The target is an anti-sigma factor antagonist from Brumimicrobium, possibly a single domain of it. The site is a largely helical surface that mixes hydrophobic, polar and charged side chains, and the binder is a 120-residue nanobody. Nothing here rests on a binding measurement: every structure and outcome is a computed prediction.

Target sequence: MSFSTQLEIQSSICILFFSGTILTKEKVDETLAIVDHELENGQKKFIIDLKELKQINSSGLNLILRIFTHIRNKGGELFLINANKTVSELFKISKLNTVFNISADKQAAINQLNAPEA

Starting nanobody: QVKLQQSGGGLVQPGGSLRLSCAASESISGLYFRGWYRQAPGNQRELVATIFDDGYTLYADSVKGRFTISRDNAKNTVYLQMNNLEPGDTAVYYCNLLVIDSSKRVYDYWGQGTQVTVSS

Numbering runs sequentially along each chain and follows no antibody scheme. Edited positions always belong to the binder, whose variable loops are CDR1, CDR2 and CDR3. Each mutant is made from and compared with the incumbent, the best design so far.

## Mutant 1: position 54

Which way does predicted binding move with D to N at position 54? Sharply upward, and this mutant becomes the incumbent. Both side chains lie in CDR2 against the target's K95, so the contacts do not explain the gain. Despite the neighbouring lysine, a negative charge seems unnecessary here.

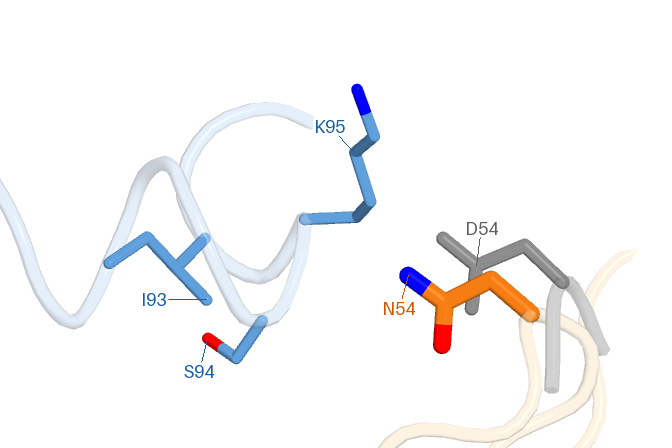
D to N at position 54 beside target I93, S94 and K95, with the old side chain gray, the new one orange and the target's residues blue. The close-ups each come from a single predicted structure, whose polar contacts are dashed; the text follows the consensus of the predictions, so the two can differ.

## Mutant 2: position 33

Does F to L at position 33 weaken or strengthen the modelled grip? It weakens it greatly. In CDR1, F33 rests on the target's L65 and L96, whereas leucine only grazes L65. The binder's I100 also loses target F68. The aromatic ring probably fills a hydrophobic space that leucine cannot span.

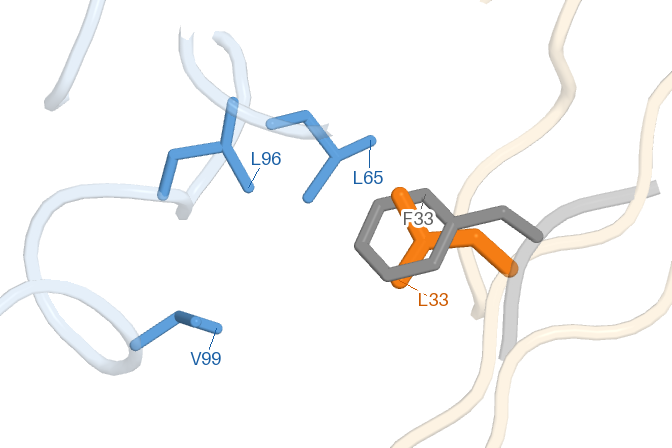
F to L at position 33, with target L65, L96 and V99.

## Mutant 3: position 58

How does L to F at position 58 stack up against the incumbent on predicted binding? It falls behind. Either CDR2 side chain meets the target's S58 and L61, leaving no obvious cause. A rigid ring may simply fit less comfortably.

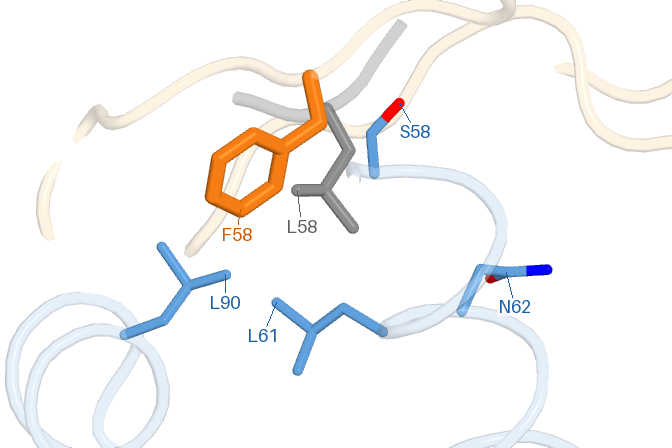
L to F at position 58, with target S58, L61, N62 and L90.

## Mutant 4: positions 33 and 56

Weaker or stronger: the binder with F to N at position 33 and Y to I at position 56? Much weaker in prediction, with no reliable placement on the target. Previously, F33 covered target L65 and L96, and Y56 in CDR2 lay against target I93 and S94. Losing both rings plausibly strips away packing, though their shares cannot be separated.

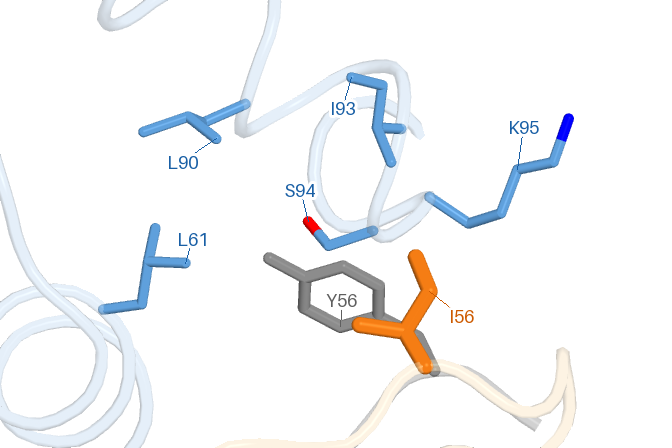
Y to I at position 56, overlaid on the earlier pose, with target L61, L90, I93, S94 and K95.

## Mutant 5: positions 58 and 100

What is the expected outcome of L to I at position 58 with I to L at position 100? Greatly diminished binding, with the binder's position left uncertain. In the incumbent, L58 meets target S58 and L61, while I100 in CDR3 meets target F68 and V99. The swaps preserve size and hydrophobicity, so branching may matter at one or both positions.

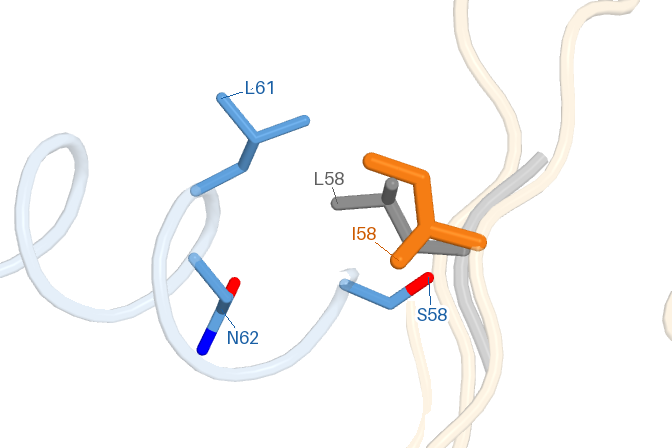
L to I at position 58, overlaid on the earlier pose, with target S58, L61 and N62.

## Mutant 6: positions 33 and 98

Do F to I at position 33 and L to Y at position 98 leave predicted binding intact? No, they impair it severely. I33 still reaches target L65 and L96. In CDR3, L98 lay against target L65 and T69; tyrosine stays on L65 and hydrogen-bonds to its backbone and to T69.

Elsewhere, contacts shift: the binder's F52 trades target L96 for L61, and its Y56 leaves target S94. The new hydrogen bonds may come at the cost of overall fit, but neither edit can be singled out.

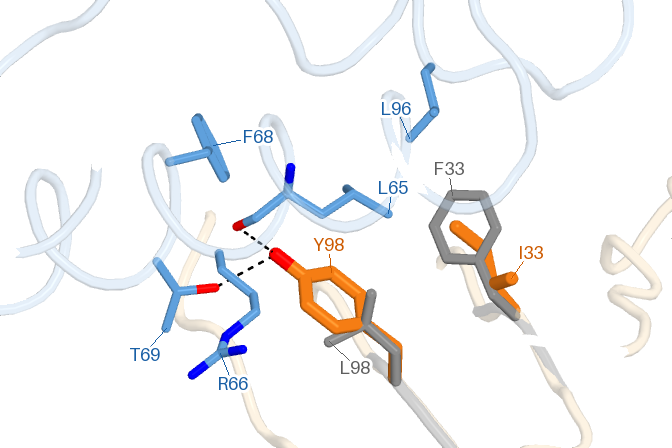
L to Y at position 98 and F to I at position 33, with the old binder overlaid on the new pose beside target L65, R66, F68, T69 and L96.

## Mutant 7: position 103

In which direction does S to T at position 103 shift computed binding? Neither, to any clear degree, and the incumbent stays. S103 in CDR3 hydrogen-bonds through its backbone to target R72, which threonine merely brushes. That bond may contribute little by itself.

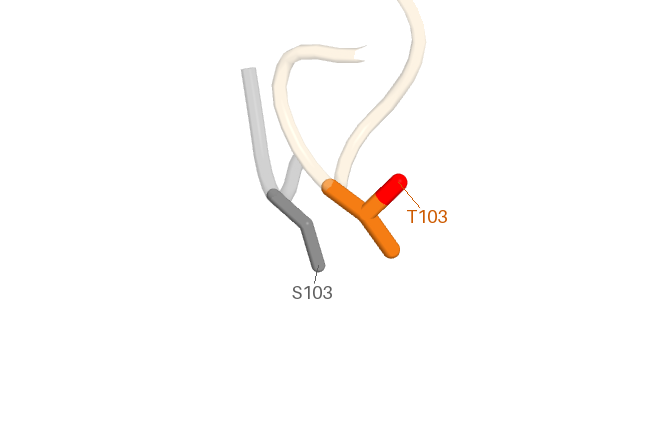
S to T at position 103, with no target residue near enough to draw.

## Mutant 8: position 98

Is L to W at position 98 predicted to loosen or tighten the grip? To loosen it considerably. Tryptophan keeps leucine's contact with target L65 but drops T69. The binder's E46, Y56 and I100 also lose target K25, S94 and F68, respectively, although Y56 gains L90. As may be true of tyrosine, the ring seems too bulky to let the surrounding interface settle.

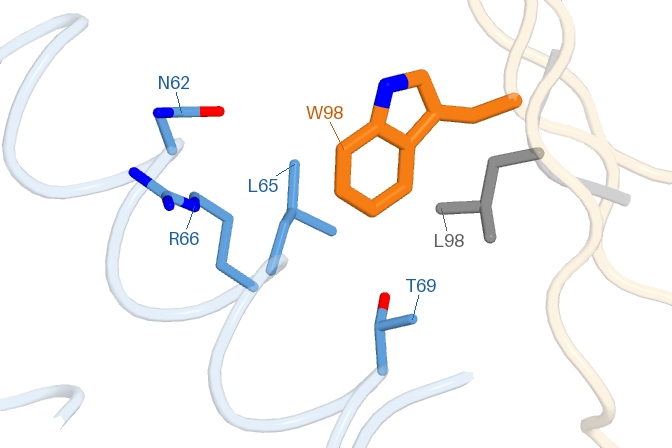
L to W at position 98, with target N62, L65, R66 and T69.

## Mutant 9: positions 103 and 108

Where do S to R at position 103 and D to Y at position 108 put the binder against the incumbent? Far behind in predicted binding. R103 keeps the backbone bond to target R72. In CDR3, however, D108's salt bridge to target R66 gives way to a tyrosine skimming N62, L65 and R66, and CDR2 packing rearranges. The lost charge pair is the likelier cause, though this mutant does not isolate it.

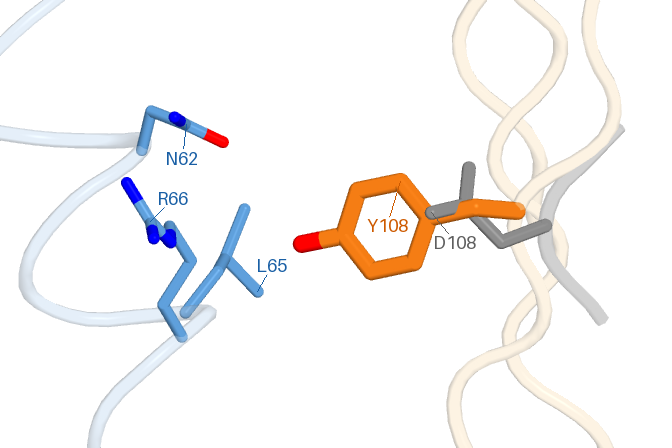
D to Y at position 108, with the old binder overlaid on the new pose beside target N62, L65 and R66.

## Mutant 10: positions 33 and 54

Weaker or stronger: F to I at position 33 together with N to I at position 54? Weaker, the model predicts. I54 adds target I93 to the existing K95 contact, but I33 holds only L65 and lets go of L96. The binder's I100 loses target F68. This resembles mutant 2 and suggests the ring is missed, though position 54 may contribute.

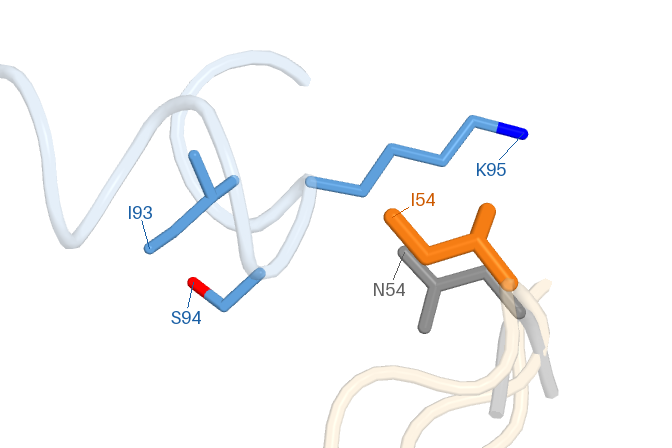
N to I at position 54, with target I93, S94 and K95.

## Mutant 11: position 108

What should be expected from D to N at position 108? A steep fall in predicted binding, and no dependable pose. Asparagine is about the size of aspartate but lacks the charge for a salt bridge with target R66. Together with mutant 9, this points to that charge pair as an anchor.

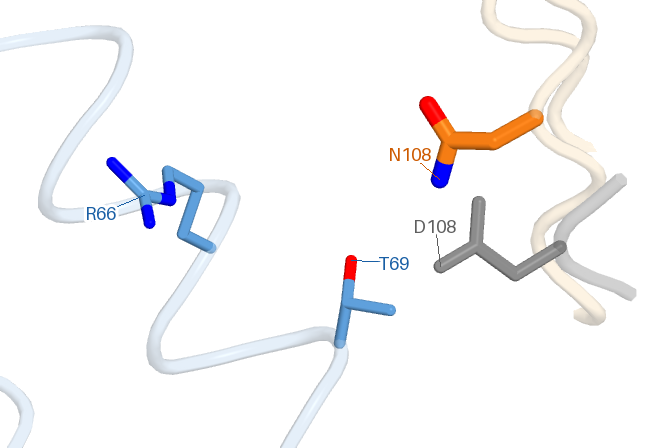
D to N at position 108, with target R66 and T69.

## Mutant 12: positions 52 and 58

Does modelled binding survive F to M at position 52 and L to G at position 58 intact? No, it is impaired. In CDR2, F52 lay on target S94 and L96; methionine keeps S94 but exchanges L96 for L61. Glycine gives up leucine's packing on target S58 and L61, only skirting N57, S58 and S59. CDR3 also loses contact with target F68, and L98 with target T69. Reduced hydrophobic coverage from either edit could be responsible.

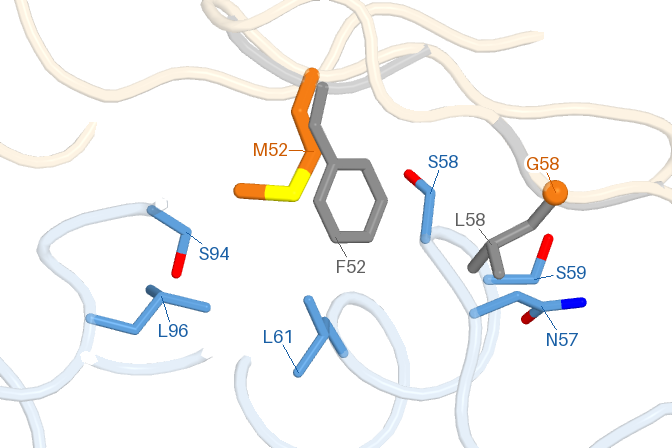
F to M at position 52 and L to G at position 58, with the old binder overlaid on the new pose beside target N57, S58, S59, L61, S94 and L96.

## Mutant 13: position 50

Does T to I at position 50 send predicted binding up or down? It stays about level, so the edit is not kept. This CDR2 threonine just brushes target N62, and isoleucine brushes N62 and L65, probably too lightly to help. The binder's L98 and I100 lose target T69 and F68 without evident cost, so such losses alone need not signal a poorer design.

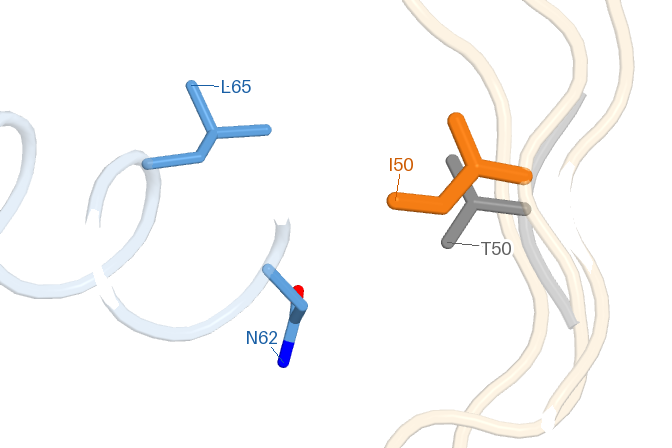
T to I at position 50, with target N62 and L65.

## Mutant 14: positions 57 and 103

Do T to I at position 57 and S to R at position 103 weaken or strengthen the computed grip? They strengthen it, and both pass into the new incumbent. Position 57 in CDR2 has no lasting target contact before or after, and position 103 keeps its backbone bond to target R72. The contacts leave the gain unexplained, and neither edit can claim it alone.

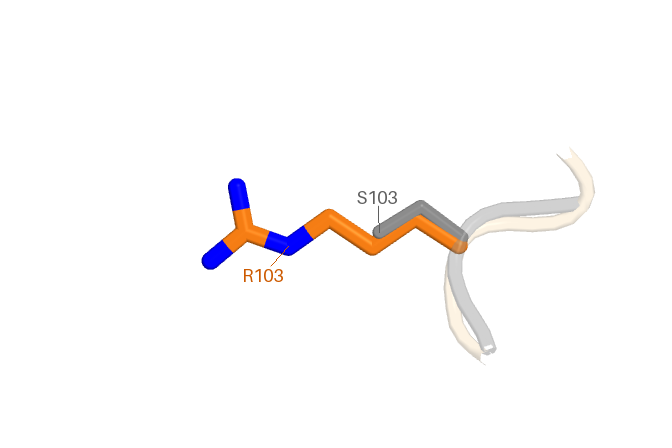
S to R at position 103, with no target residue close enough to show.

## Mutant 15: positions 54 and 56

How does the mutant with N to M at position 54 and Y to G at position 56 compare on predicted binding? It trails far behind. In this incumbent, N54 hydrogen-bonds to the backbone of target S94; methionine retains only the packing on K95. Glycine abandons Y56's contacts with target I93 and S94, and the binder's F52 slips off target L96. Both edits remove interactions, so either or both could explain the drop.

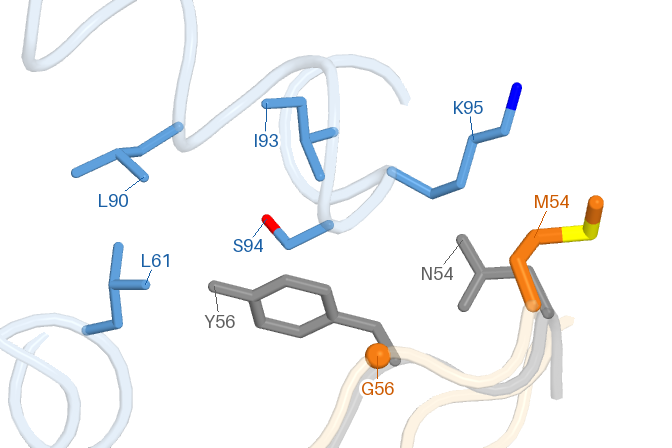
N to M at position 54 and Y to G at position 56, with target L61, L90, I93, S94 and K95.

## Mutant 16: position 105

Weaker or stronger: the binder with R to G at position 105? Far weaker by prediction, with no trustworthy pose. R105 only grazes target R72, too little to explain the loss. Glycine may make CDR3 too flexible to hold its shape.

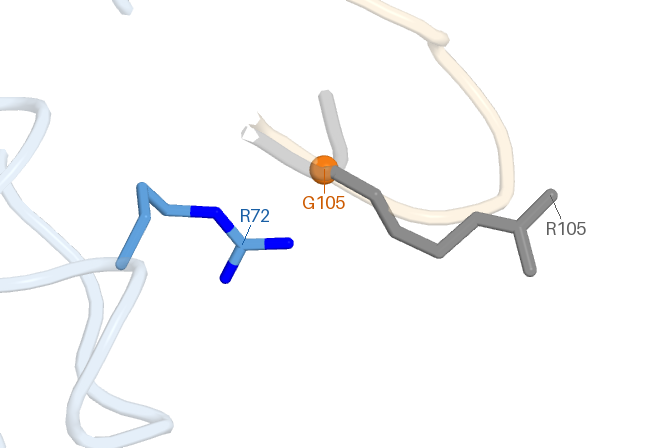
R to G at position 105, overlaid on the earlier pose, with target R72.

## Mutant 17: position 58

What is the expected effect of L to M at position 58? Probably little change in binding, and leucine stays. Both residues lie against target S58, L61 and N62. New contacts from the binder's N96 to target R66 and its K104 to target V99 bring no clear gain. Flexible methionine seems to fit where phenylalanine does less well.

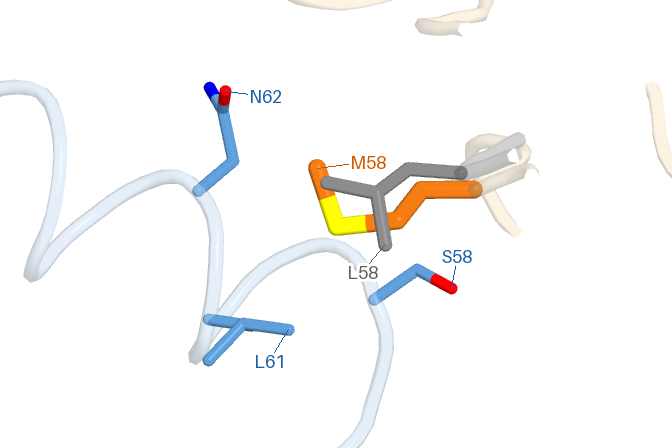
L to M at position 58, with target S58, L61 and N62.

## Mutant 18: position 106

Does V to P at position 106 leave predicted binding intact? Yes, and it improves it, making this mutant the incumbent. Proline preserves valine's packing on target T69 and R72, while the binder's framework Y37 and CDR3 N96 gain hydrogen bonds to target R66. Proline restricts the backbone and may steady CDR3 in a suitable shape.

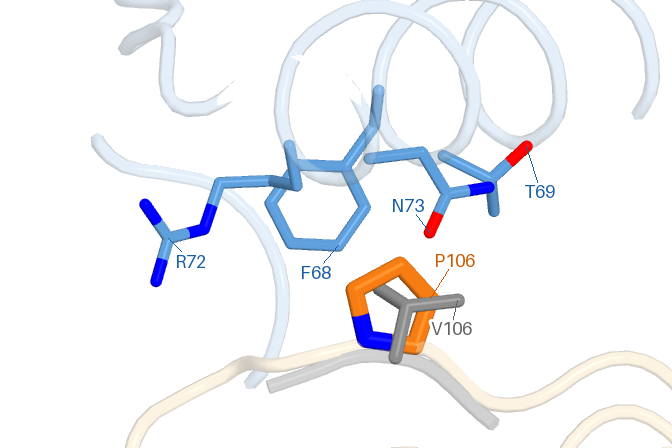
V to P at position 106, with target F68, T69, R72 and N73.

## Mutant 19: positions 31 and 103

Which way does computed binding go with L to K at position 31 and R to Q at position 103? It hardly moves, and the incumbent remains. In CDR1, lysine meets target V99 as leucine did, perhaps through its hydrocarbon stem. Glutamine keeps the backbone bond to target R72, which needs no particular side chain.

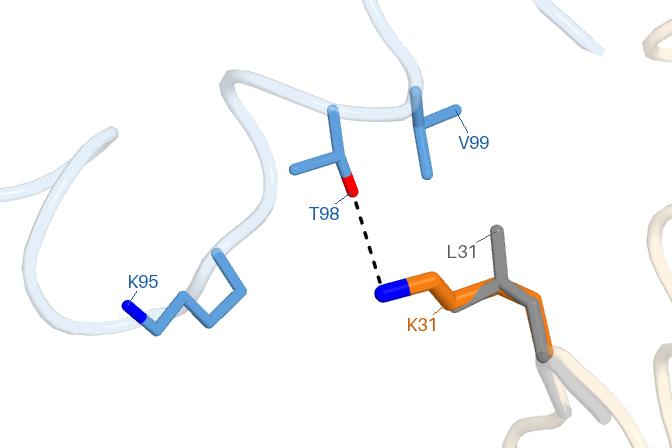
L to K at position 31, with target K95, T98 and V99.

## The resulting design

The best design is mutant 18, which has a confidently modelled interface and is predicted to bind far better than the start. It carries D to N at position 54, T to I at position 57, S to R at position 103 and V to P at position 106.

Final sequence: QVKLQQSGGGLVQPGGSLRLSCAASESISGLYFRGWYRQAPGNQRELVATIFDNGYILYADSVKGRFTISRDNAKNTVYLQMNNLEPGDTAVYYCNLLVIDSRKRPYDYWGQGTQVTVSS

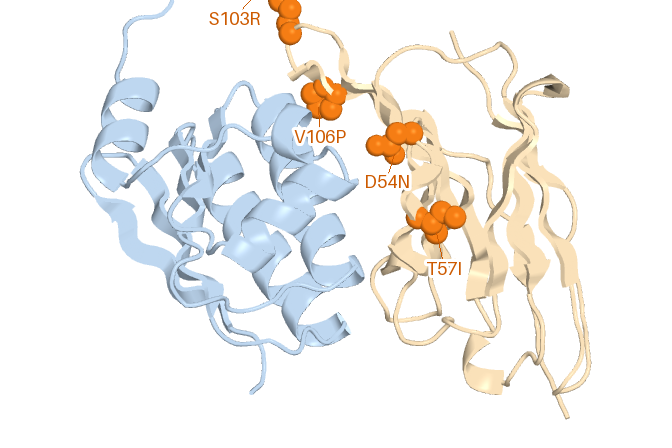
The final complex, with the target pale blue, the binder pale orange and the side chains that differ from the start as orange spheres.

## What the target wants

The predictions favor close-fitting hydrophobic side chains: phenylalanine at binder position 33 over target L65 and L96, leucine at 98 against L65 and T69, and leucine or methionine at 58 beside L61. The binder's F52, Y56 and I100 also look worth keeping, though they are changed only alongside other edits.

Among polar contacts, the predictions favor a negative charge at 108 facing target R66, with Y37 and N96 hydrogen-bonding to the same arginine. Neutral asparagine is preferred to aspartate at 54, beside target S94 and K95. Proline suits 106, while 31, 50 and 103 appear more tolerant, and I57 and R103 are supported only as a pair.

The models argue against shrinking F33, placing bulky rings at 58 or 98, neutralizing D108, or putting glycine at 105.